# Tuning a minibinder against an archaeal ribonuclease P protein

The target is ribonuclease P protein component 2 from a Candidatus Woesearchaeota archaeon, part of the enzyme that trims precursor tRNAs. The binding site spans helices, strands and the loops beside them, and mixes hydrophobic side chains with charged ones.

Target sequence: MKPLLPSLRERKRYLVYEIISNGPIQDTKTVSKTFWSAFNRYLGELGCSQAGIMILEDKYNKQNQRGVIRVNNKFVDKIIANLALIDNIDNQKTIVNTVGVSGTLKKAQGKYIAA

Starting binder, 71 residues: MSLIQKFANHFKQLVKAFYRVGFDKKEYVEEFKEQIDIKLDFLKENGEDSDEKFKEIKEKGEELLEALENQ

Here is the predicted structure of the unmutated complex.
Amino acid sequence: MKPLLPSLRERKRYLVYEIISNGPIQDTKTVSKTFWSAFNRYLGELGCSQAGIMILEDKYNKQNQRGVIRVNNKFVDKIIANLALIDNIDNQKTIVNTVGVSGTLKKAQGKYIAA
Amino acid sequence: MSLIQKFANHFKQLVKAFYRVGFDKKEYVEEFKEQIDIKLDFLKENGEDSDEKFKEIKEKGEELLEALENQ
């Protein structure tokens, strides 16, 4: 079956990130705001729209500071890169590391956000 | 997983970002250089600067920056 869409890769991916910090970072709204600021800086508003970014705030695990971002497959590497450039969240020095990427939310949570 | 091992994994992602997002844009070379320094300082503040892995990451970071400056 030939795809009729302009892209063969309009699939979503579920990126699991980890926020590494000396103190706790538990305010999901502040995390999302910081991430959106970084995404807008490097992708611009058009790029962000094309990336299909969805930050799943309700999936943030406060104990291990891991959460999920859904993104178009073609933009996964760019999102990994943008997250890596974040150095501060909630007035704390941070490292935002991508732990893994999965094709479904269930796999992402099971493999990378184990409670 | 220790802080230094988590950072070693992160460093690979920072290097990948450097080649995929900022490599073709000279203005981003200085920004990536600053990020490497900031992240290494984070490790130093946590007492990781005597670890052999820290030295390896620092040396590899310097090699990458030299290669980019020579292009």

The binder meets the target with its first two helices. Each step applies one or more substitutions to the incumbent, the best design so far, and is compared with it. Every structure here, and every verdict on whether binding improves or suffers, comes from computation rather than measurement.

## Step 1: F32W and F42N

Both positions lie on binder helix 2. Phe32 makes no lasting contact, while Phe42 rests against target Ser21, Asn22, Lys93 and Ile95. The pair ranks far lower, and the binder can no longer be placed reliably. Asparagine may be too small and polar to replace the ring, though the bulky tryptophan could also be responsible.

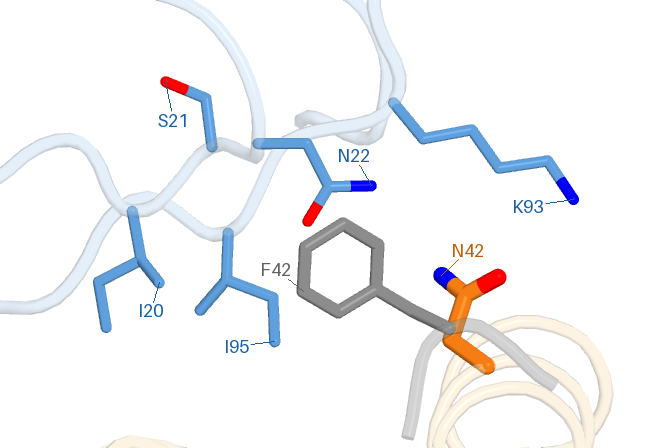
F42N beside target Ile20, Asn22, Lys93 and Ile95, with the old side chain gray, the new one orange and target residues blue. Here and below, any dashes link polar atoms that lie close in one sampled model; the text goes by what most predictions agree on, which may be fewer bonds.

## Step 2: K6Y and Q13H

On binder helix 1, Lys6 forms a salt bridge with target Glu18 and touches Ile20. Gln13 lies against target Ile80 and Thr98, hydrogen bonding to Asn97 and the Thr98 backbone. The variant scores far below the incumbent, with an uncertain binding mode. Tyrosine cannot supply the salt bridge, and histidine may not reach glutamine's partners.

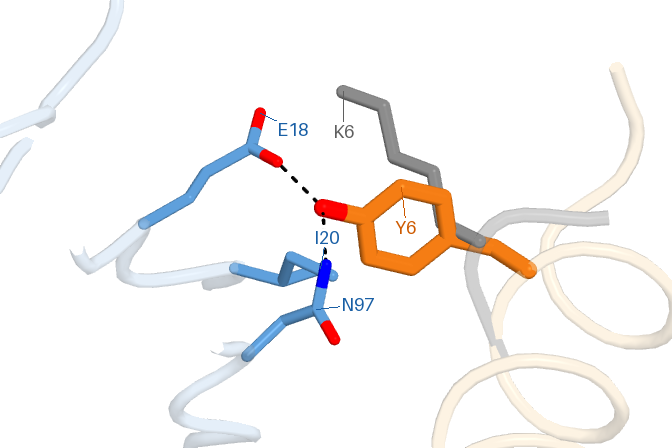
K6Y with target Glu18, Ile20 and Asn97.

## Step 3: F42Q

Binder Phe42, which covers target Ile95 and the neighboring loop residues, now changes alone. The substitution is computed to be highly unfavorable, and no dependable complex emerges. A flexible polar amide probably cannot stand in for a broad hydrophobic face here.

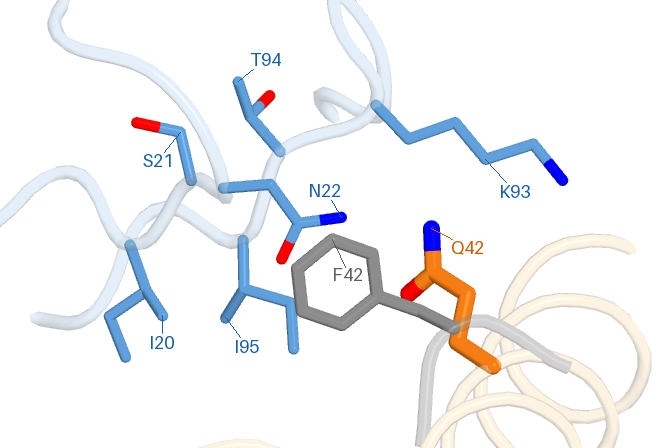
F42Q among target Ile20, Ser21, Asn22, Lys93, Thr94 and Ile95.

## Step 4: F7Q and Q35R

Phe7, on binder helix 1, also touches target Ile95. Gln35, on helix 2, hydrogen bonds to target Asp87 and the Leu85 backbone. This design ranks much lower and has no trustworthy docked position. Arginine could in principle pair with Asp87, so the loss of hydrophobic cover on Ile95 is a plausible cause, but the effects cannot be separated.

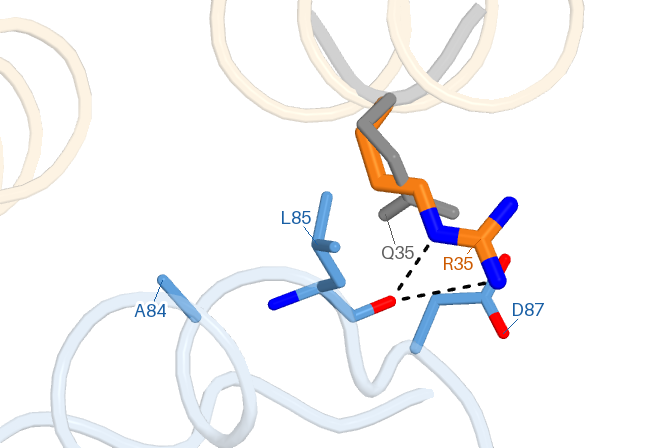
Q35R near target Ala84, Leu85 and Asp87.

## Step 5: F7H, Q13D, L14E and I38E

In the incumbent, Phe7 meets target Ile95, Gln13 meets Ile80, Asn97 and Thr98, Leu14 meets Ala84, and Ile38 meets Asp87. The set is computed to be very unfavorable, leaving the binder's placement unresolved. Plausible costs include burying a charge against target Ala84 and setting another beside the acidic Asp87.

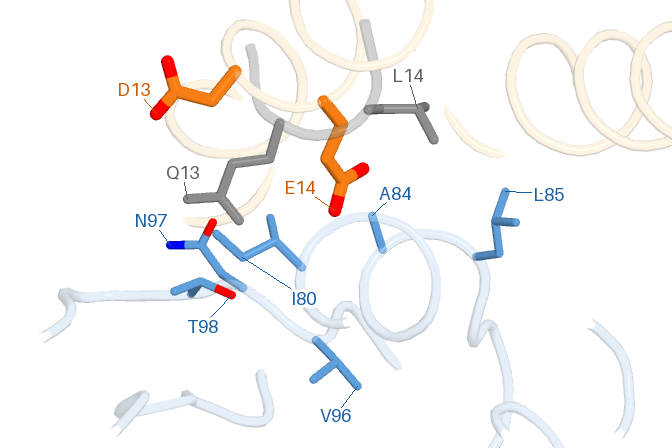
L14E and Q13D laid onto the earlier design's pose, near target Ile80, Ala84, Asn97 and Thr98.

## Step 6: A17R and I38V

Binder Ala17 sits against target Ala81, and binder Ile38 against target Asp87. The result scores far lower, again without a convincing complex. An alanine facing an alanine suggests little room for arginine, and valine may fall short of the target loop.

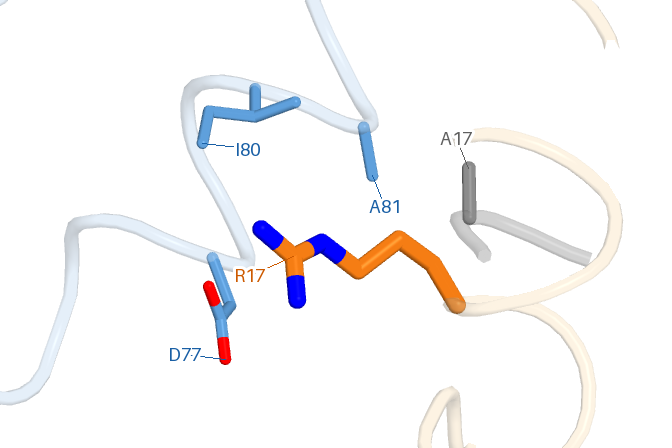
A17R laid onto the earlier design's pose, near target Asp77, Ile80 and Ala81.

## Step 7: N9L and Q35K

Asn9, on binder helix 1, only grazes target Asn97, while Gln35 hydrogen bonds to target Asp87 and the Leu85 backbone. The modelled interaction gets stronger, and both substitutions carry forward.

Leu9 now lies against target Asn97, which also gains hydrogen bonds from binder His10 and the Lys6 backbone, although His10 gives up its bond to target Val96. Lys35 stays against target Leu85 and forms a salt bridge with Asp87. Added packing and charge pairing are both reasonable explanations, and neither is tested alone.

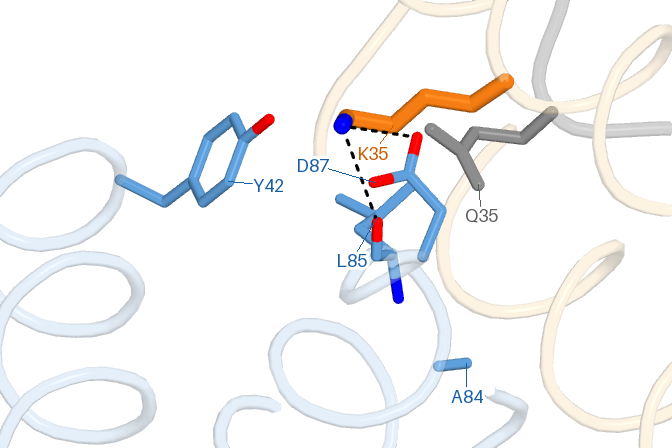
Q35K with target Tyr42, Ala84, Leu85 and Asp87.

## Step 8: F7L, A17G, Y28R and I38L

Binder Phe7 touches target Ile95, Ala17 touches Ala81 and Leu85, and Ile38 touches Asp87. Tyr28, on binder helix 2, leans on target Arg41 and Tyr42 and hydrogen bonds to the Arg41 backbone. The variant ranks far below the incumbent.

Both leucines keep their partners, but Gly17 scarcely reaches target Ala81 and Arg28 only brushes target Tyr42. Those thinner contacts may account for the drop, and glycine also tends to destabilize helices.

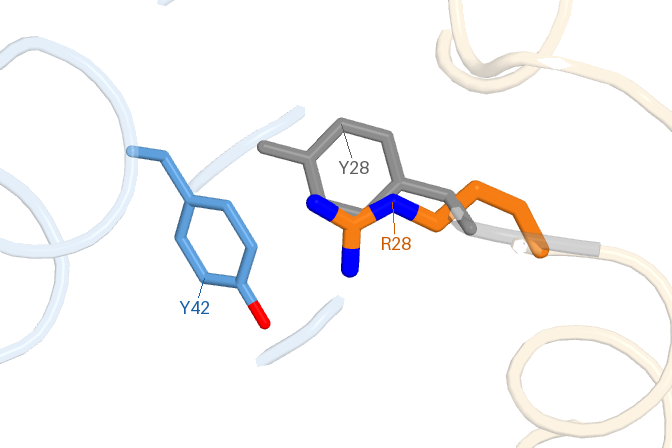
Y28R near target Tyr42, with the old binder laid onto the new pose.

## Step 9: K6E and F42Y

Binder Lys6 pairs with target Glu18, and Phe42 nestles among target Ile20, Lys93, Thr94 and Ile95. The modelled interaction becomes much weaker.

Glu6 hydrogen bonds to target Asn97 but brings a like charge close to Glu18. Binder Tyr42 hydrogen bonds to target Asn22 while losing Ile20 and Thr94. The new bonds apparently do not repay the repulsion, the altered packing, or both.

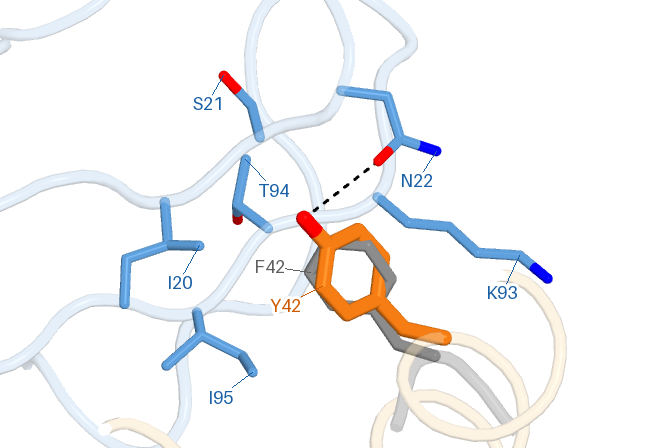
F42Y among target Ile20, Ser21, Asn22, Lys93, Thr94 and Ile95.

## Step 10: Q13E

Binder Gln13 lies against target Ile80 and Thr98 and hydrogen bonds to the Thr98 backbone. Despite preserving shape, this substitution scores far below the incumbent.

Glu13 retains only a faint contact with target Ile80. Binder His10 shifts from target Ala84 and Ile95 toward Thr98 and Val99, and Leu9 leaves Asn97. The likely explanation is that the site wants a neutral amide: glutamate cannot donate a hydrogen bond and is costly to bury.

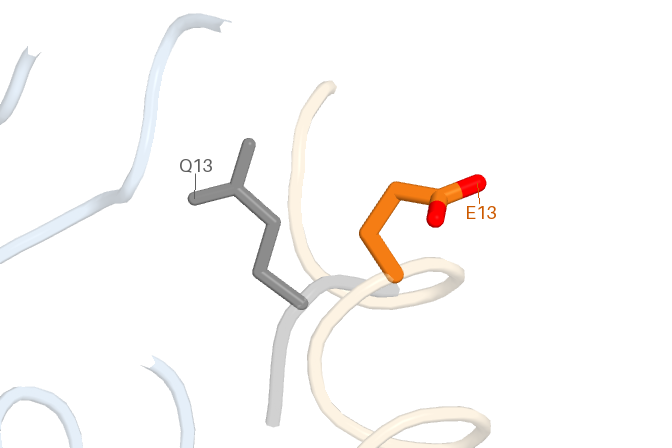
Q13E with the old binder laid onto the new pose, and no target residue close enough to draw.

## Step 11: L9R, K16N, F42Y and E45N

Binder Leu9 touches target Asn97, and Phe42 occupies its patch around Ile95. Binder Lys16 and Glu45 form salt bridges with target Asp77 and Lys93, respectively. Together the substitutions are computed to be strongly unfavorable.

Arg9 just skims target Asn97 and Val99, and the other new side chains hold no lasting contact. Removing salt bridges from both helices while altering the ring may loosen the whole interface.

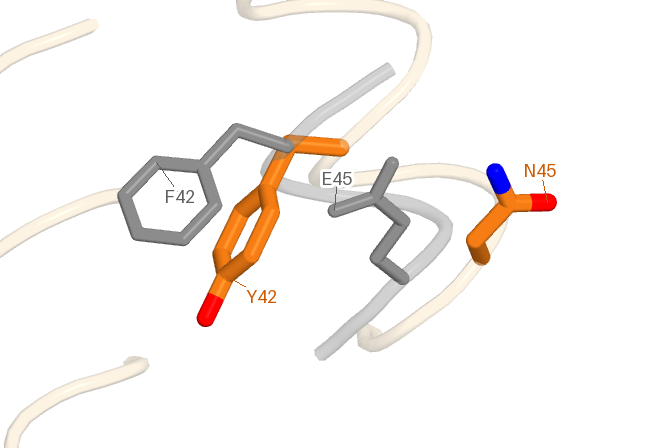
F42Y and E45N with the old binder laid onto the new pose, and no target residue near enough to show.

## Step 12: K35Y and F42Y

Binder Lys35 pairs with target Asp87 and touches Leu85, while Phe42 contacts target Ile20 and Lys93 through Ile95. The design ranks far lower, and its position on the target is uncertain. Tyrosine at 35 forfeits the charge pair. F42Y has now appeared in several much weaker predictions, which casts suspicion on its hydroxyl, though it is never tested alone.

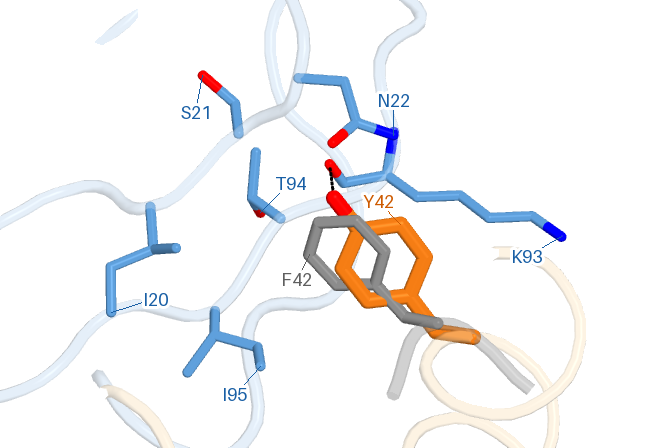
F42Y shown with target Ile20, Asn22, Lys93 and Ile95.

## Step 13: H10M and K39R

His10, on binder helix 1, touches target Ala84 and Ile95 and hydrogen bonds to Asn97. Lys39, on helix 2, bonds to the target backbone at Ala84, Ile86 and Thr94. The modelled interaction weakens sharply.

Met10 keeps the packing but bonds to target Asn97 only through its backbone. Arg39 trades target Thr94 for the Leu85 backbone, and binder Lys16 loses its salt bridge. These positions may depend on precise hydrogen bond geometry, though the contacts only partly explain so large a drop.

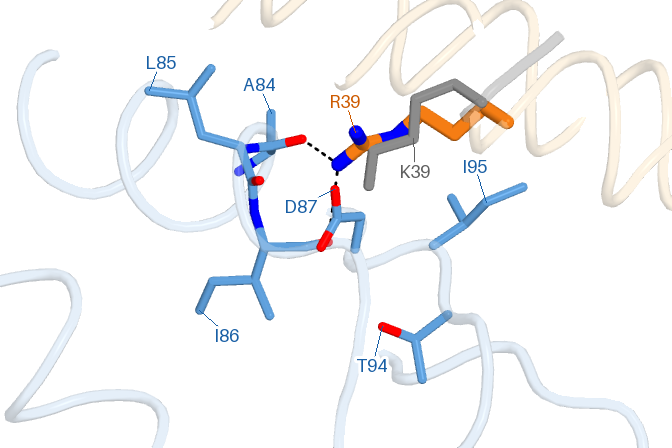
K39R beside target Ala84, Leu85, Ile86, Asp87 and Thr94.

## Step 14: E63K

Glu63 sits on binder helix 3 and has no sustained contact with the target. Reversing its charge is computed to be favorable, and the variant becomes the incumbent.

Lys63 also stays clear of the target. Elsewhere, binder Glu31 gains packing with target Arg41, Ile38 with Lys93, and Phe42 with Asn22. An indirect effect on the fold or overall charge is possible, but the contacts do not establish a cause.

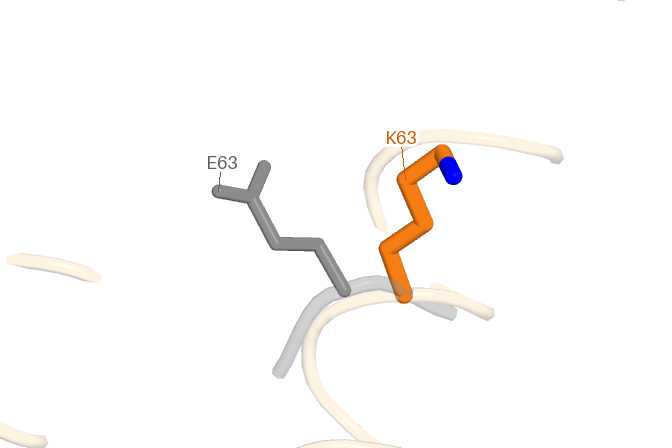
E63K, with no target residue close enough to draw.

## Step 15: F7V and Q13S

Binder Phe7 covers target Ile95, and Gln13 reaches target Ile80 and Thr98. With both shortened, the design scores far below the incumbent.

Val7 still touches target Ile95, but Ser13 hardly meets Ile80 and lacks the bond to Thr98. Binder Leu9 also loses target Asn97. Smaller side chains probably leave helix 1 less well seated.

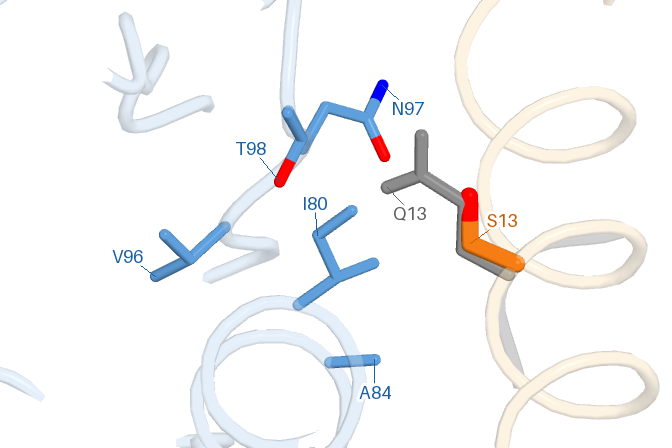
Q13S near target Ile80, Ala84, Val96, Asn97 and Thr98.

## Step 16: Q5D and H10N

Gln5, on binder helix 1, makes no persistent contact. His10 lies against target Ala84 and Ile95, hydrogen bonding to Asn97 and the Ala84 backbone. The pair ranks lower, though less dramatically than the earlier losses.

Asp5 remains out of contact. Asn10 keeps the hydrogen bonds and adds one to the target's Val96 backbone, but no longer packs against Ala84. Histidine may suit this spot because it offers both bulk and polarity, although Q5D could contribute to the decline.

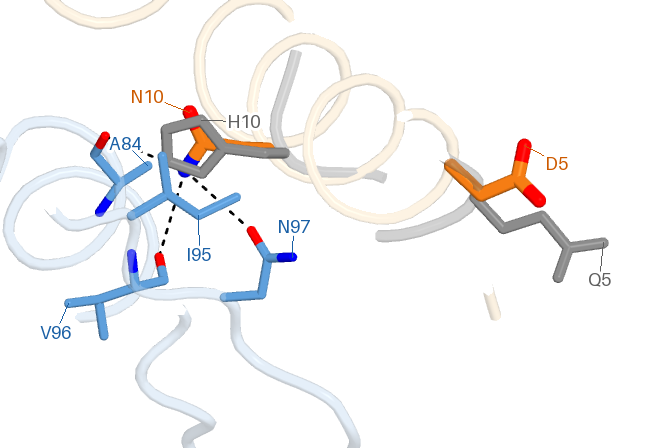
H10N and Q5D with target Ala84, Ile95, Val96 and Asn97.

## Step 17: F23I, E31D, E34S and G47I

Glu31, on binder helix 2, packs and forms a salt bridge with target Arg41, and hydrogen bonds to target Tyr42. Binder Glu34 on the same helix, and Phe23 and Gly47 in loops, have no regular target partners. The variant ranks higher, and all four substitutions are kept.

The shorter Asp31 preserves both polar interactions, while the other new residues remain off the interface. Binder Phe32 now meets target Tyr42, and Glu45 lies against target Lys93, though Phe42 loses Asn22. Helix 2 may sit more snugly, but no single substitution can take the credit.

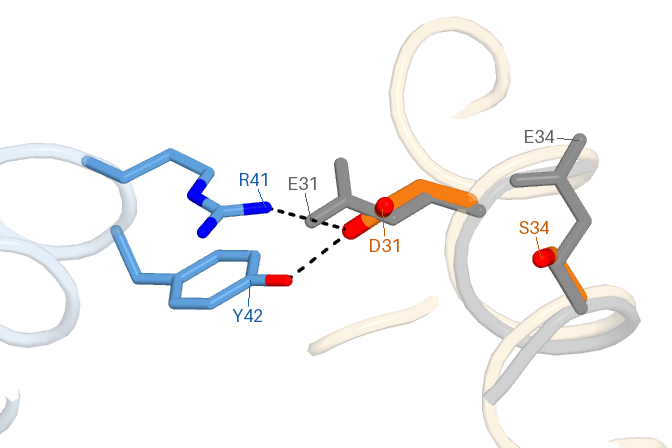
E31D and E34S with target Arg41 and Tyr42.

## The final design

The best design comes from step 17 and carries N9L, F23I, E31D, E34S, Q35K, G47I and E63K. It ranks far above the starting binder, and its interface is predicted with confidence.

Final sequence: MSLIQKFALHFKQLVKAFYRVGIDKKEYVEDFKSKIDIKLDFLKENIEDSDEKFKEIKEKGEKLLEALENQ

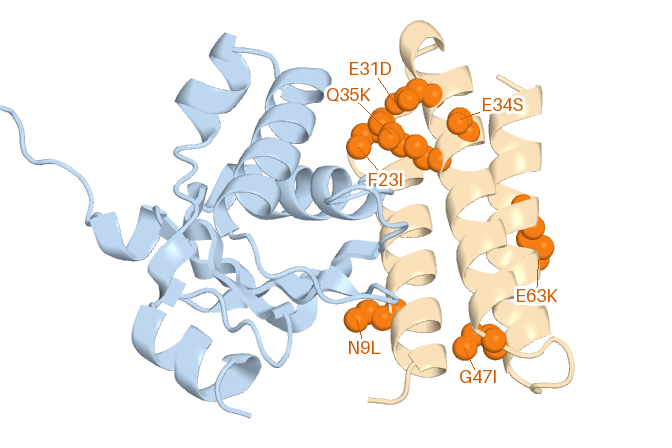
The final complex, with the target pale blue, the binder pale orange and side chains that differ from the start as orange spheres.

## What this target wants from a binder

The predictions favor phenylalanine at binder position 42, against target Ile20 and Ile95, and a neutral glutamine at 13, reaching target Ile80 and Thr98. These are the clearest lessons, since a single substitution at either position is computed to be highly unfavorable.

The remaining preferences rest on combined changes and modelled contacts. On helix 1, the favored designs keep Lys6 opposite target Glu18, Phe7 on Ile95, Leu9 on Asn97, His10 between Ala84 and Asn97, Leu14 on Ala84 and a small Ala17 against Ala81. On helix 2, they place Tyr28 and an acidic residue at 31 by target Arg41 and Tyr42, Lys35 and Ile38 by Asp87, Lys39 at the backbone of Ala84 and Ile86, and Glu45 opposite Lys93.

The predictions argue against making the hydrophobic contacts smaller or more polar, putting acids beside target Glu18 or Asp87, and giving up packing for an extra hydrogen bond. Positions away from the interface are worth exploring, even when the contacts cannot explain their effect.